Mutational analysis of a minibinder against a Rhodopseudomonas PilZ domain-containing protein

The target was a PilZ domain-containing protein from Rhodopseudomonas, possibly a single domain of it.

Target sequence: MEYAVDDKRRLPRSDIEEPAHVSFGGTSLGCVVRNISADGAAIEVANAAYIPERFRLVMIAGDVRQCRLVWIKQNRIGVAFEG

Starting binder sequence: SNDEFWSPGEIERNVRQRASFLMLAMQRGVPDKKLARVIDGMDLSERMKRLVAEALPEPYRSVFLRVLAQ

Backbone model:
């Protein structure tokens, strides 16, 4: 068989389950980061409809990223990192 | 909305969730500088700081209070 399986593993940013919080205006919502890149992330959060255009993503390892909301699909959001 | 509008049950759940998150970070060895960033990012009211501290067992409570004092 060919190297296709190995290529699939090296192409995408890995699916992950990293605990985090979405933080805005004194509100902090628990969430899970599902994938992340230099430019953005996909995040699962229960009350996605209430998330504003800009917010902070607080990750458990101490990274705090300023985010702009790009898309919402039910309980998942896509975000772009700013700065 | 802020925690002023939360029911007692919502307050308790949020306190436990935040305490659990912080304990996990400390168990993973997250250093004080990065813990400070996490705590600042949670935007805790003074009320929530007290409640979270009360919910944390030692040694995590002492670490939390130390980082808050910075």
């Amino acid at each position: 068989m060919e190297y296709a399986v190995d290529d699939k593993r090296r192409l995408p940013r890995s699916d992950i389950e990293e605990p985090a919080h979405v933080s805005f205006g004194g509100t902090s919502l628990g969430c899970v980061v599902r994938n992340i890149s230099a430019d953005g992330a996909a995040i699962e959060v229960a009350n996605a409809a209430y998330i504003p255009e800009r917010f902070r993503l607080v990750m458990i390892a101490g990274d705090v990223r300023q985010c702009r909301l790009v898309w919402i699909k039910q309980n998942r959001i896509g975000v772009a990192f700013e700065g | 909305s802020n925690d002023e509008f939360w029911s007692p049950g919502e307050i308790e759940r949020n306190v436990r969730q935040r305490a659990s998150f912080l304990m996990l970070a400390m168990q993973r060895g997250v250093p004080d500088k990065k813990l400070a960033r996490v705590i600042d990012g949670m935007d805790l009211s003074e009320r929530m700081k007290r409640l979270v501290a009360e919910a944390l067992p030692e040694p995590y409570r002492s670490v939390f209070l130390r980082v808050l004092a910075q």

All structures and binding outcomes described here came from computational prediction, and none was measured.

In trial 1, p.Leu24Ile, in the binder's first helix, was predicted to impair binding. Leu24 had rested against both Pro19 and Ile60 of the target, whereas isoleucine reached only Ile60. The two side chains are equally large, so the loss probably reflected shape, with isoleucine branching closer to the backbone. The starting design remained the parent sequence.

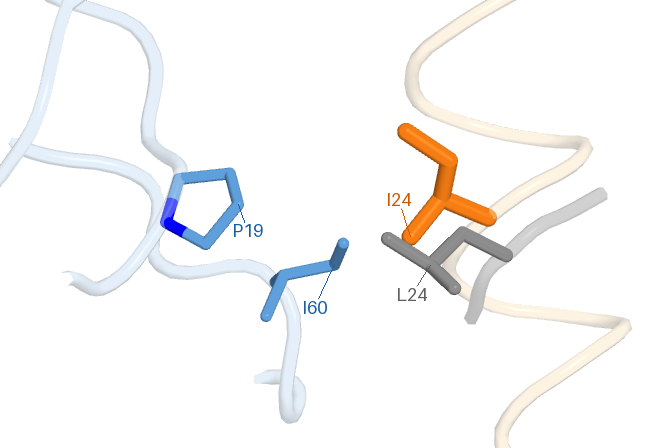
Binder p.Leu24Ile near target Pro19 and Ile60, with the old side chain gray, the new one orange and target residues blue. Only one of the repeated predictions is pictured each time, with dashes for its possible hydrogen bonds; the text goes by what most predictions agree on, which may be fewer bonds.

Trial 2 introduced p.Gly41Leu into the second helix and was predicted to be harmful. The backbone of Gly41 had formed a hydrogen bond with target Ser23, but the leucine variant could not be placed reliably on the target. Having no side chain, glycine may have allowed a close approach that leucine obstructed.

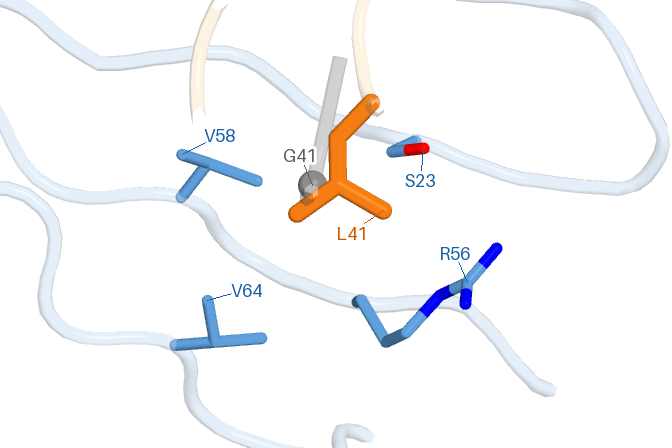
Binder p.Gly41Leu with target Ser23, Arg56, Val58 and Val64.

In trial 3, p.Lys34Arg, also in the second helix, was predicted to be tolerated. Lysine had lain against target Ala61, and arginine kept this contact, extended it to Gly62 and formed a salt bridge with Asp63. The added charge pair brought no evident benefit, and the mutation was not retained.

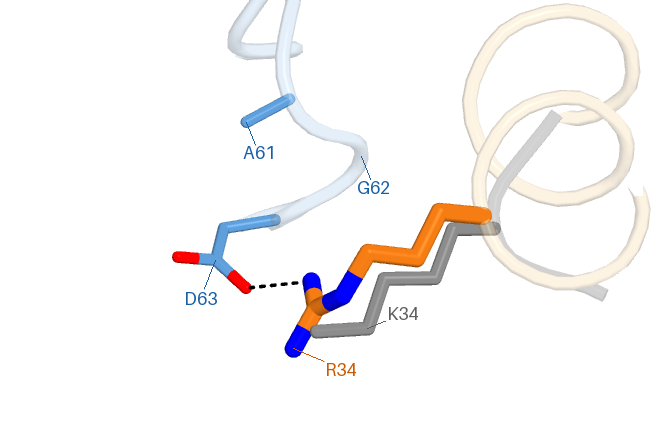
Binder p.Lys34Arg with target Ala61, Gly62 and Asp63.

The mutation in trial 4, p.Phe21Ile, was predicted to be severely damaging. From the first helix, Phe21 had covered target Pro19, Ala20, His21 and Ile60, while isoleucine gave no dependable binding arrangement. A smaller, branched side chain presumably could not replace the broad face of the ring, despite being hydrophobic.

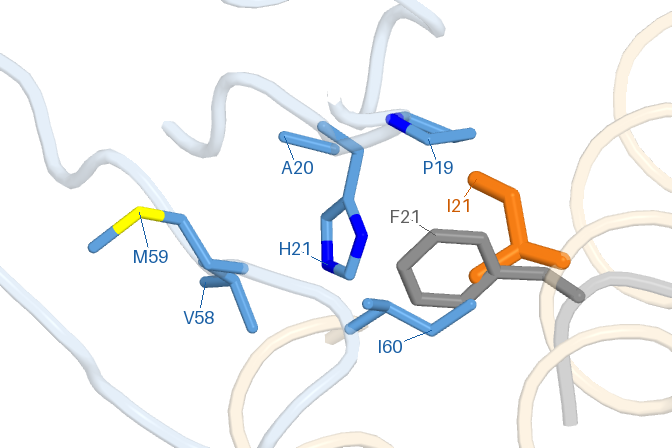
Binder p.Phe21Ile with target Pro19, Ala20, His21 and Ile60.

Trial 5 placed p.Asn2Glu in the binder's N-terminal loop and came out far ahead in the prediction. Asparagine had made no consistent target contact, and glutamate only grazed Gly25, which did not explain so large a gain. Contacts appeared elsewhere, however: binder Trp6 met target Tyr50, and binder Asn14 and Gln17 formed hydrogen bonds to the backbone of target Ser28 and Gly30, respectively. The mutation may have acted indirectly, by changing how the start of the binder was seated. This variant became the parent sequence.

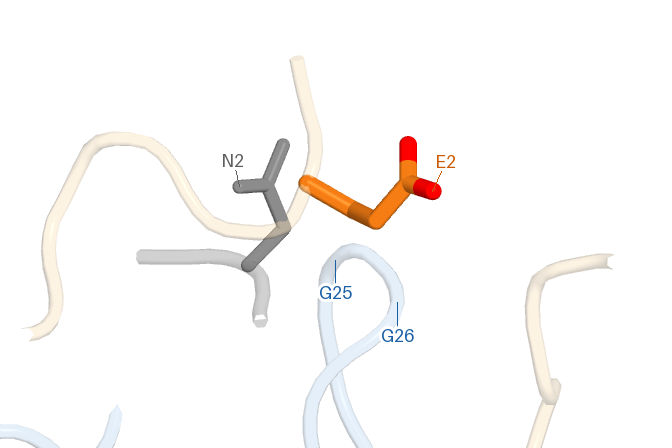
Binder p.Asn2Glu with target Gly25 and Gly26.

Trial 6 applied p.Lys34Arg to the new parent sequence, and it was inferior by the score. In place of lysine's packing against target Ala61, arginine made a hydrogen bond to that residue's backbone and again paired with Asp63. These contacts did not clearly account for the decline, but the salt bridge had now failed to help in either background.

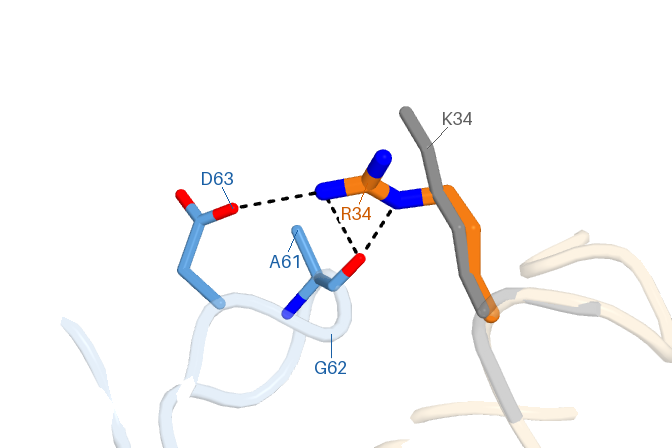
Binder p.Lys34Arg in the Glu2 background, with target Ala61, Gly62 and Asp63.

In trial 7, p.Leu24Ile was predicted to impair binding strongly in this background. Isoleucine again kept target Ile60 and gave up Pro19, and the hydrogen bond from binder Asn14 to target Ser28 also disappeared. A poor fit at position 24 may therefore have disturbed the helix further along its length.

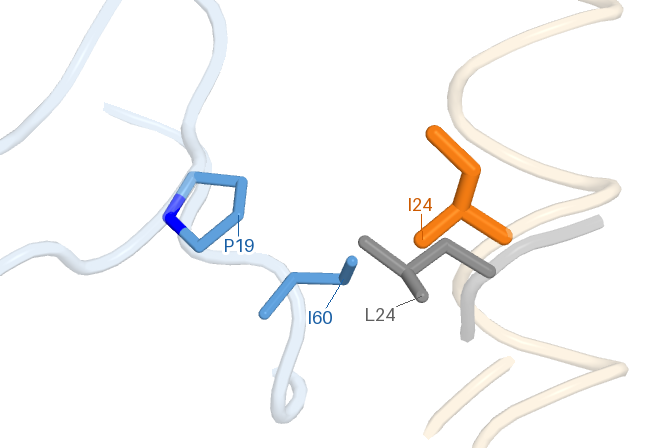
Binder p.Leu24Ile in the Glu2 background, with target Pro19 and Ile60.

Trial 8 tested p.Val38Thr in the second helix, which was predicted to be harmless. Threonine, similar to valine in shape, preserved the packing on target Val58 and added hydrogen bonds to the backbone of Met59, Ile60 and Gly62. Binder Val30 and Arg37 also gained contact with target Ala61 and Gly62, respectively. The cost of removing water from the hydroxyl group may have offset these additions, and valine was kept.

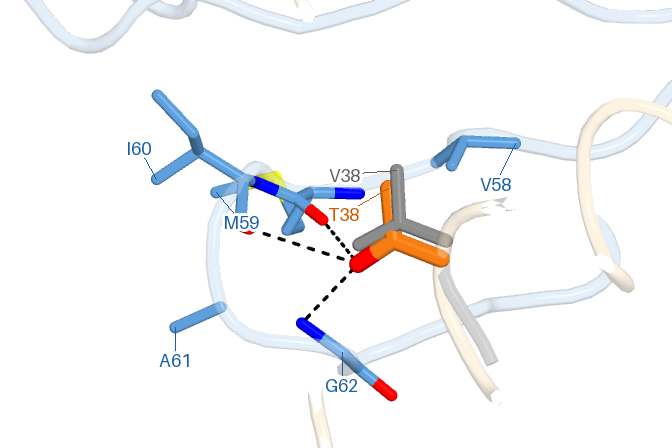
Binder p.Val38Thr with target Val58, Met59, Ile60 and Gly62.

In trial 9, p.Arg18Asn, in the first helix, was predicted to improve binding greatly. Arginine had reached to the backbone of target Gly26 and lain against Thr27, whereas the shorter asparagine formed a hydrogen bond with target His21, a residue also contacted by binder Phe21. The backbone of binder Met42 gained a hydrogen bond to target Ser23, although binder Trp6 left target Tyr50. A compact polar partner for His21 plausibly let both helices settle more favorably. The variant, carrying Glu2 and Asn18, became the parent sequence.

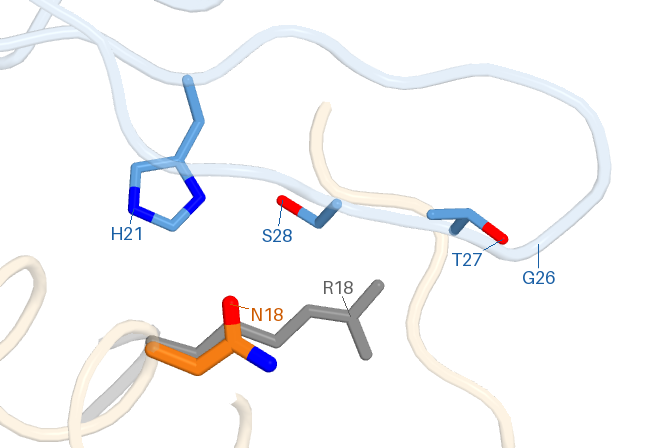
Binder p.Arg18Asn with target His21, Gly26, Thr27 and Ser28.

Trial 10 changed the same position with p.Asn18His and fell far behind in the prediction. Histidine lost the bond to target His21, instead bonding to the Gly26 backbone and leaning on Ser28. Binder Glu2 and Trp6 gained contacts with target Gly25 and Gly26, but binder Gln17 lost its bond to target Gly30, and binder Arg28 lost both its salt bridge with target Glu18 and its packing on Ile60. The bulkier ring appeared to have shifted the first helix.

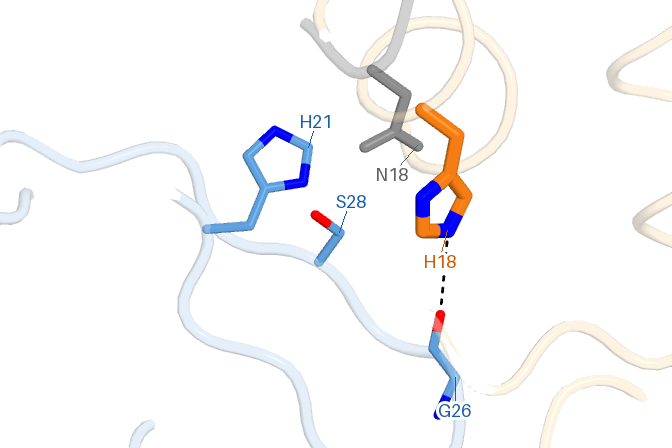
Binder p.Asn18His with target His21, Gly26 and Ser28.

In trial 11, p.Leu24Phe was predicted to be damaging. Like isoleucine, phenylalanine touched target Ile60 but not Pro19. Binder Phe21 also lost Pro19, the salt bridge from binder Arg28 to target Glu18 broke, and binder Gly41 lost a backbone bond to target Arg56. A new bond from binder Asp43 to target Gly26 did not compensate. The site seemed to favor the particular shape of leucine over additional hydrophobic bulk.

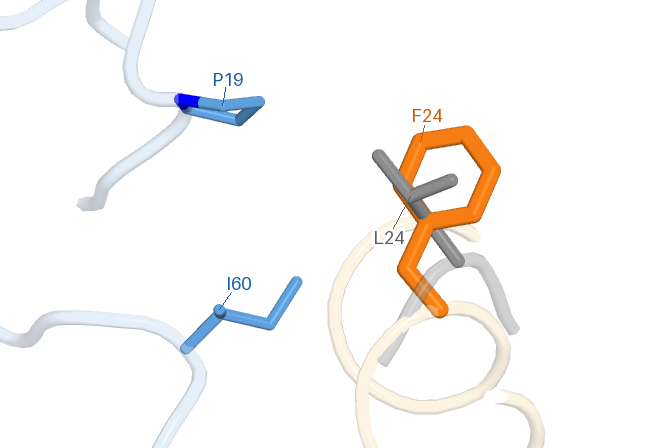
Binder p.Leu24Phe with target Pro19 and Ile60.

The mutation in trial 12, p.Gly41Gln, was inferior by the score. Glycine had formed backbone hydrogen bonds with target Ser23 and Arg56. Glutamine kept the latter, added a side-chain bond to Arg56 and packed against Val58 and Val64, while binder Asp43 gained contact with target Gly26. However, binder positions 41 and 42 both lost their backbone bonds to Ser23, and binder Lys34 left target Ala61. As with leucine, the added side chain probably hindered the close approach of the helix.

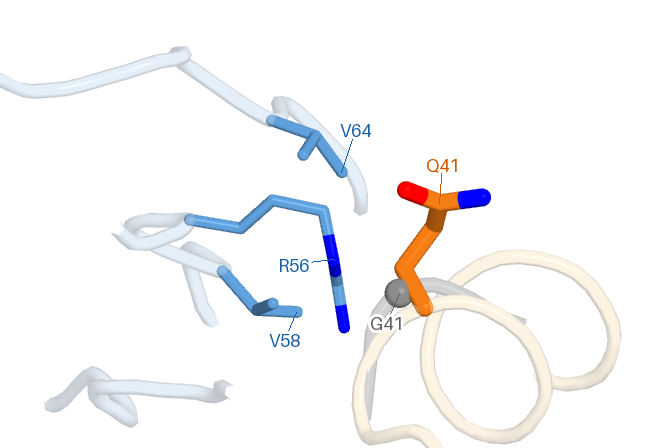
Binder p.Gly41Gln with target Arg56, Val58 and Val64.

Trial 13 introduced p.Asn18Ser, which was predicted to be harmful. Serine only brushed target His21 and Ser28, and was apparently too short to reproduce asparagine's hydrogen bond. Binder Asn14 lost its bond to target Ser28, while binder Trp6 regained target Tyr50. Small size and polarity alone were thus insufficient at this position.

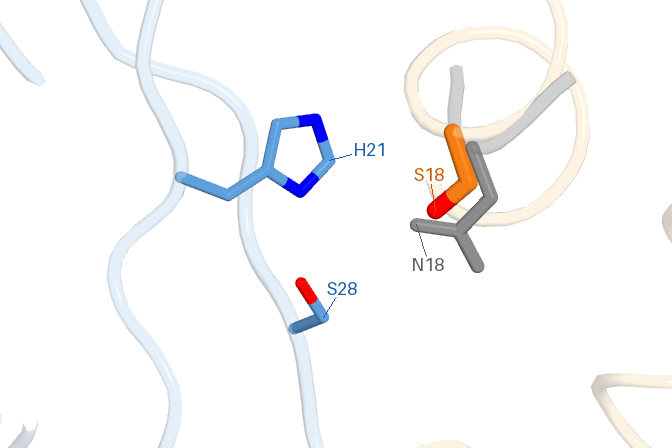
Binder p.Asn18Ser with target His21 and Ser28.

In trial 14, p.Asp43Ala, in the loop after the second helix, was predicted to be tolerated. Aspartate had formed a salt bridge with target Arg56, whereas alanine made only marginal contact with Ser23, Gly26 and Arg56. The charge pair seemed to contribute little, perhaps because water competed for both partners. The parent sequence was unchanged.

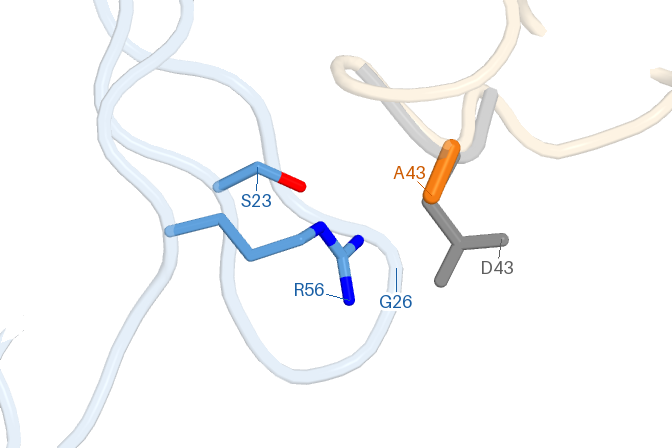
Binder p.Asp43Ala with target Ser23, Gly26 and Arg56.

Trial 15 made the neighboring mutation p.Leu44Met and came out about level in the prediction. Leucine had scarcely reached target Ser28, and methionine lay just as lightly against Gly26. Exchanging hydrophobic residues at the edge of the interface apparently mattered little, and leucine was kept.

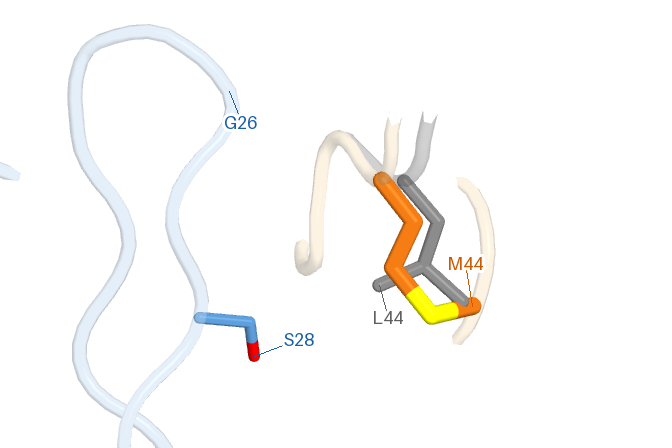
Binder p.Leu44Met with target Gly26 and Ser28.

In trial 16, p.Lys34Gln was predicted to be harmless. Lysine's packing against target Ala61 gave way to glancing contacts with Ala61 and Gly62. Neither a positive charge nor firm packing appeared essential here, but glutamine offered no advantage and was not adopted.

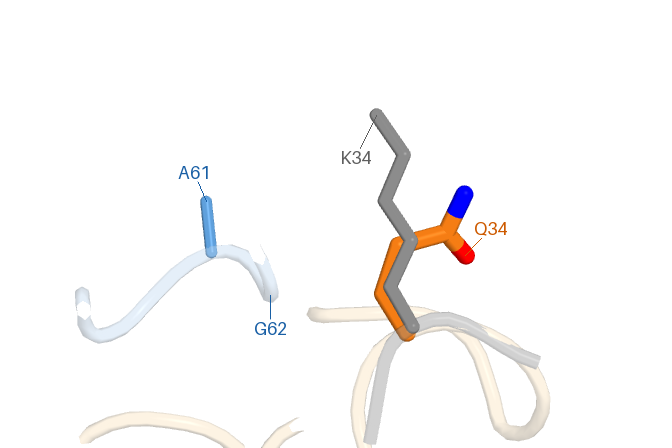
Binder p.Lys34Gln with target Ala61 and Gly62.

Trial 17 tested p.Phe21Tyr, which was comparable to the parent sequence by the score. The ring still covered target Pro19, Ala20, His21 and Ile60, and its hydroxyl formed hydrogen bonds to the backbone of Val58 and Ile60. Binder Arg37, Val38 and Asp43 also gained contacts with target Gly62, Ile60 and Gly26, respectively. Since these additions brought no net gain, the aromatic ring was probably the feature that mattered. Phenylalanine was retained.

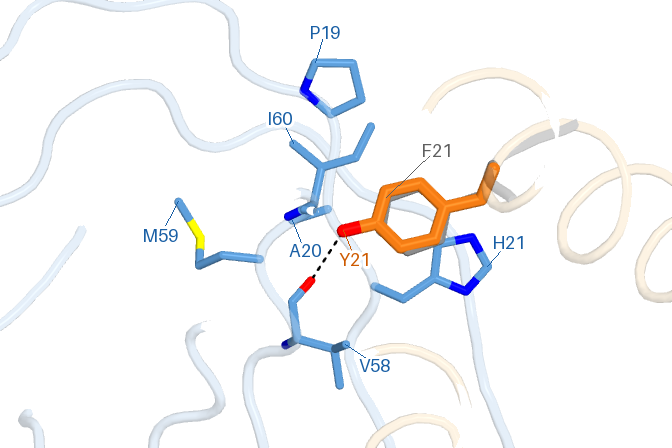
Binder p.Phe21Tyr with target Pro19, Ala20, His21, Val58 and Ile60.

In trial 18, p.Phe21Lys was predicted to be very harmful. The ring's packing against the target gave way to a complex that could not be modelled with confidence. A flexible, charged side chain was likely a poor match for the largely nonpolar surface around target Pro19 and Ile60.

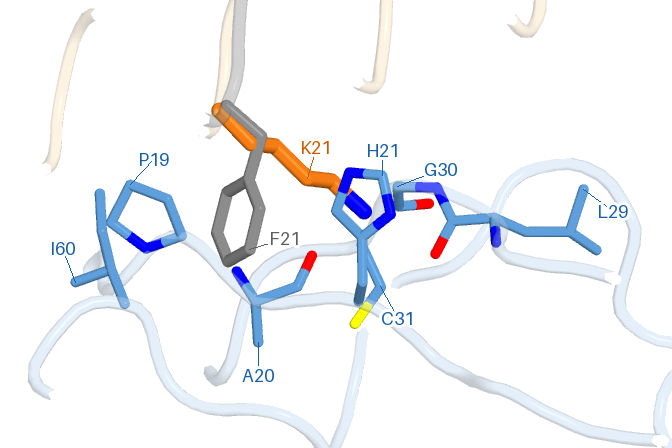
Binder p.Phe21Lys laid onto the parent sequence's pose, with target Pro19, Ala20, His21 and Ile60.

Trial 19 introduced p.Phe21Asn and was far inferior by the score. Asparagine formed hydrogen bonds with target His21 and the Ala20 backbone and still packed on His21, but it no longer covered Pro19 or Ile60. Binder Gln17, Lys34 and Met42 lost interactions with target Gly30, Ala61 and Ser23, respectively, while binder Glu10 and Val38 gained contacts with target Tyr50 and Ile60. Polar bonds apparently could not substitute for the ring's coverage.

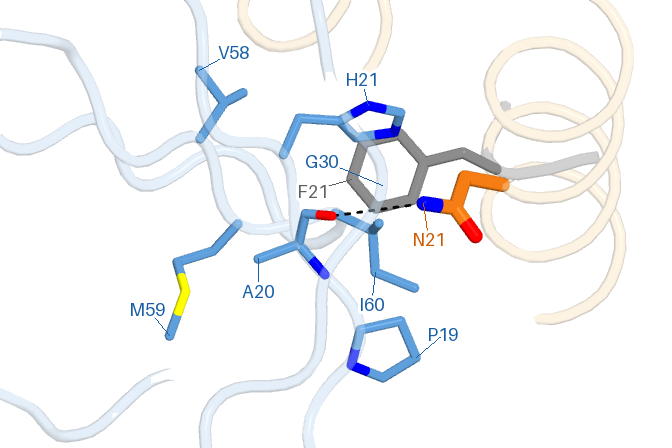
Binder p.Phe21Asn with target Pro19, Ala20, His21 and Ile60.

The best design overall was that of trial 9, which combined p.Asn2Glu and p.Arg18Asn. It had a confidently modelled interface and was predicted to bind far better than the starting design.

Final binder sequence: SEDEFWSPGEIERNVRQNASFLMLAMQRGVPDKKLARVIDGMDLSERMKRLVAEALPEPYRSVFLRVLAQ

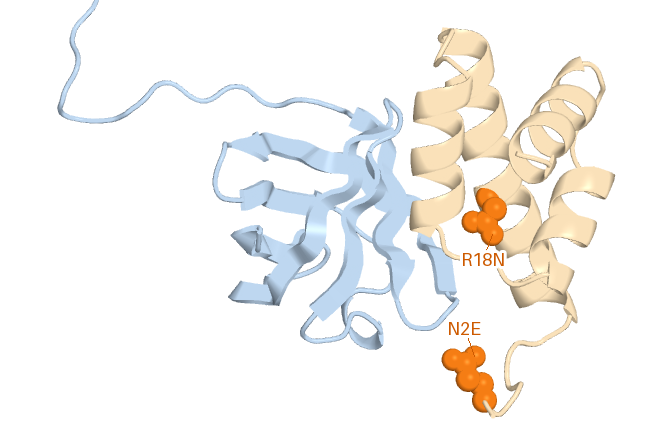
The final complex, with the target pale blue, the binder pale orange and the side chains of Glu2 and Asn18 as orange spheres.

For this target, the predictions favored an aromatic ring, phenylalanine or tyrosine, at binder position 21 and leucine at position 24, together covering target Pro19 and Ile60. They favored asparagine at position 18, bonded to target His21, and glycine at position 41, where the binder backbone approached target Ser23. Glutamate at position 2 was also favored, probably for an indirect reason. Bonds from binder Asn14 and Gln17 to the backbone of target Ser28 and Gly30, and the salt bridge from binder Arg28 to target Glu18, were each lost in some poorer variants, although those binder residues were never mutated.

Binder positions 34, 38, 43 and 44 each tolerated a substitution, and extra hydrogen bonds or salt bridges did not by themselves improve predicted binding. The predictions argued against nonaromatic residues at position 21, isoleucine or phenylalanine at 24, arginine, histidine or serine at 18, bulky side chains at 41 and, in the Glu2 background, arginine at 34.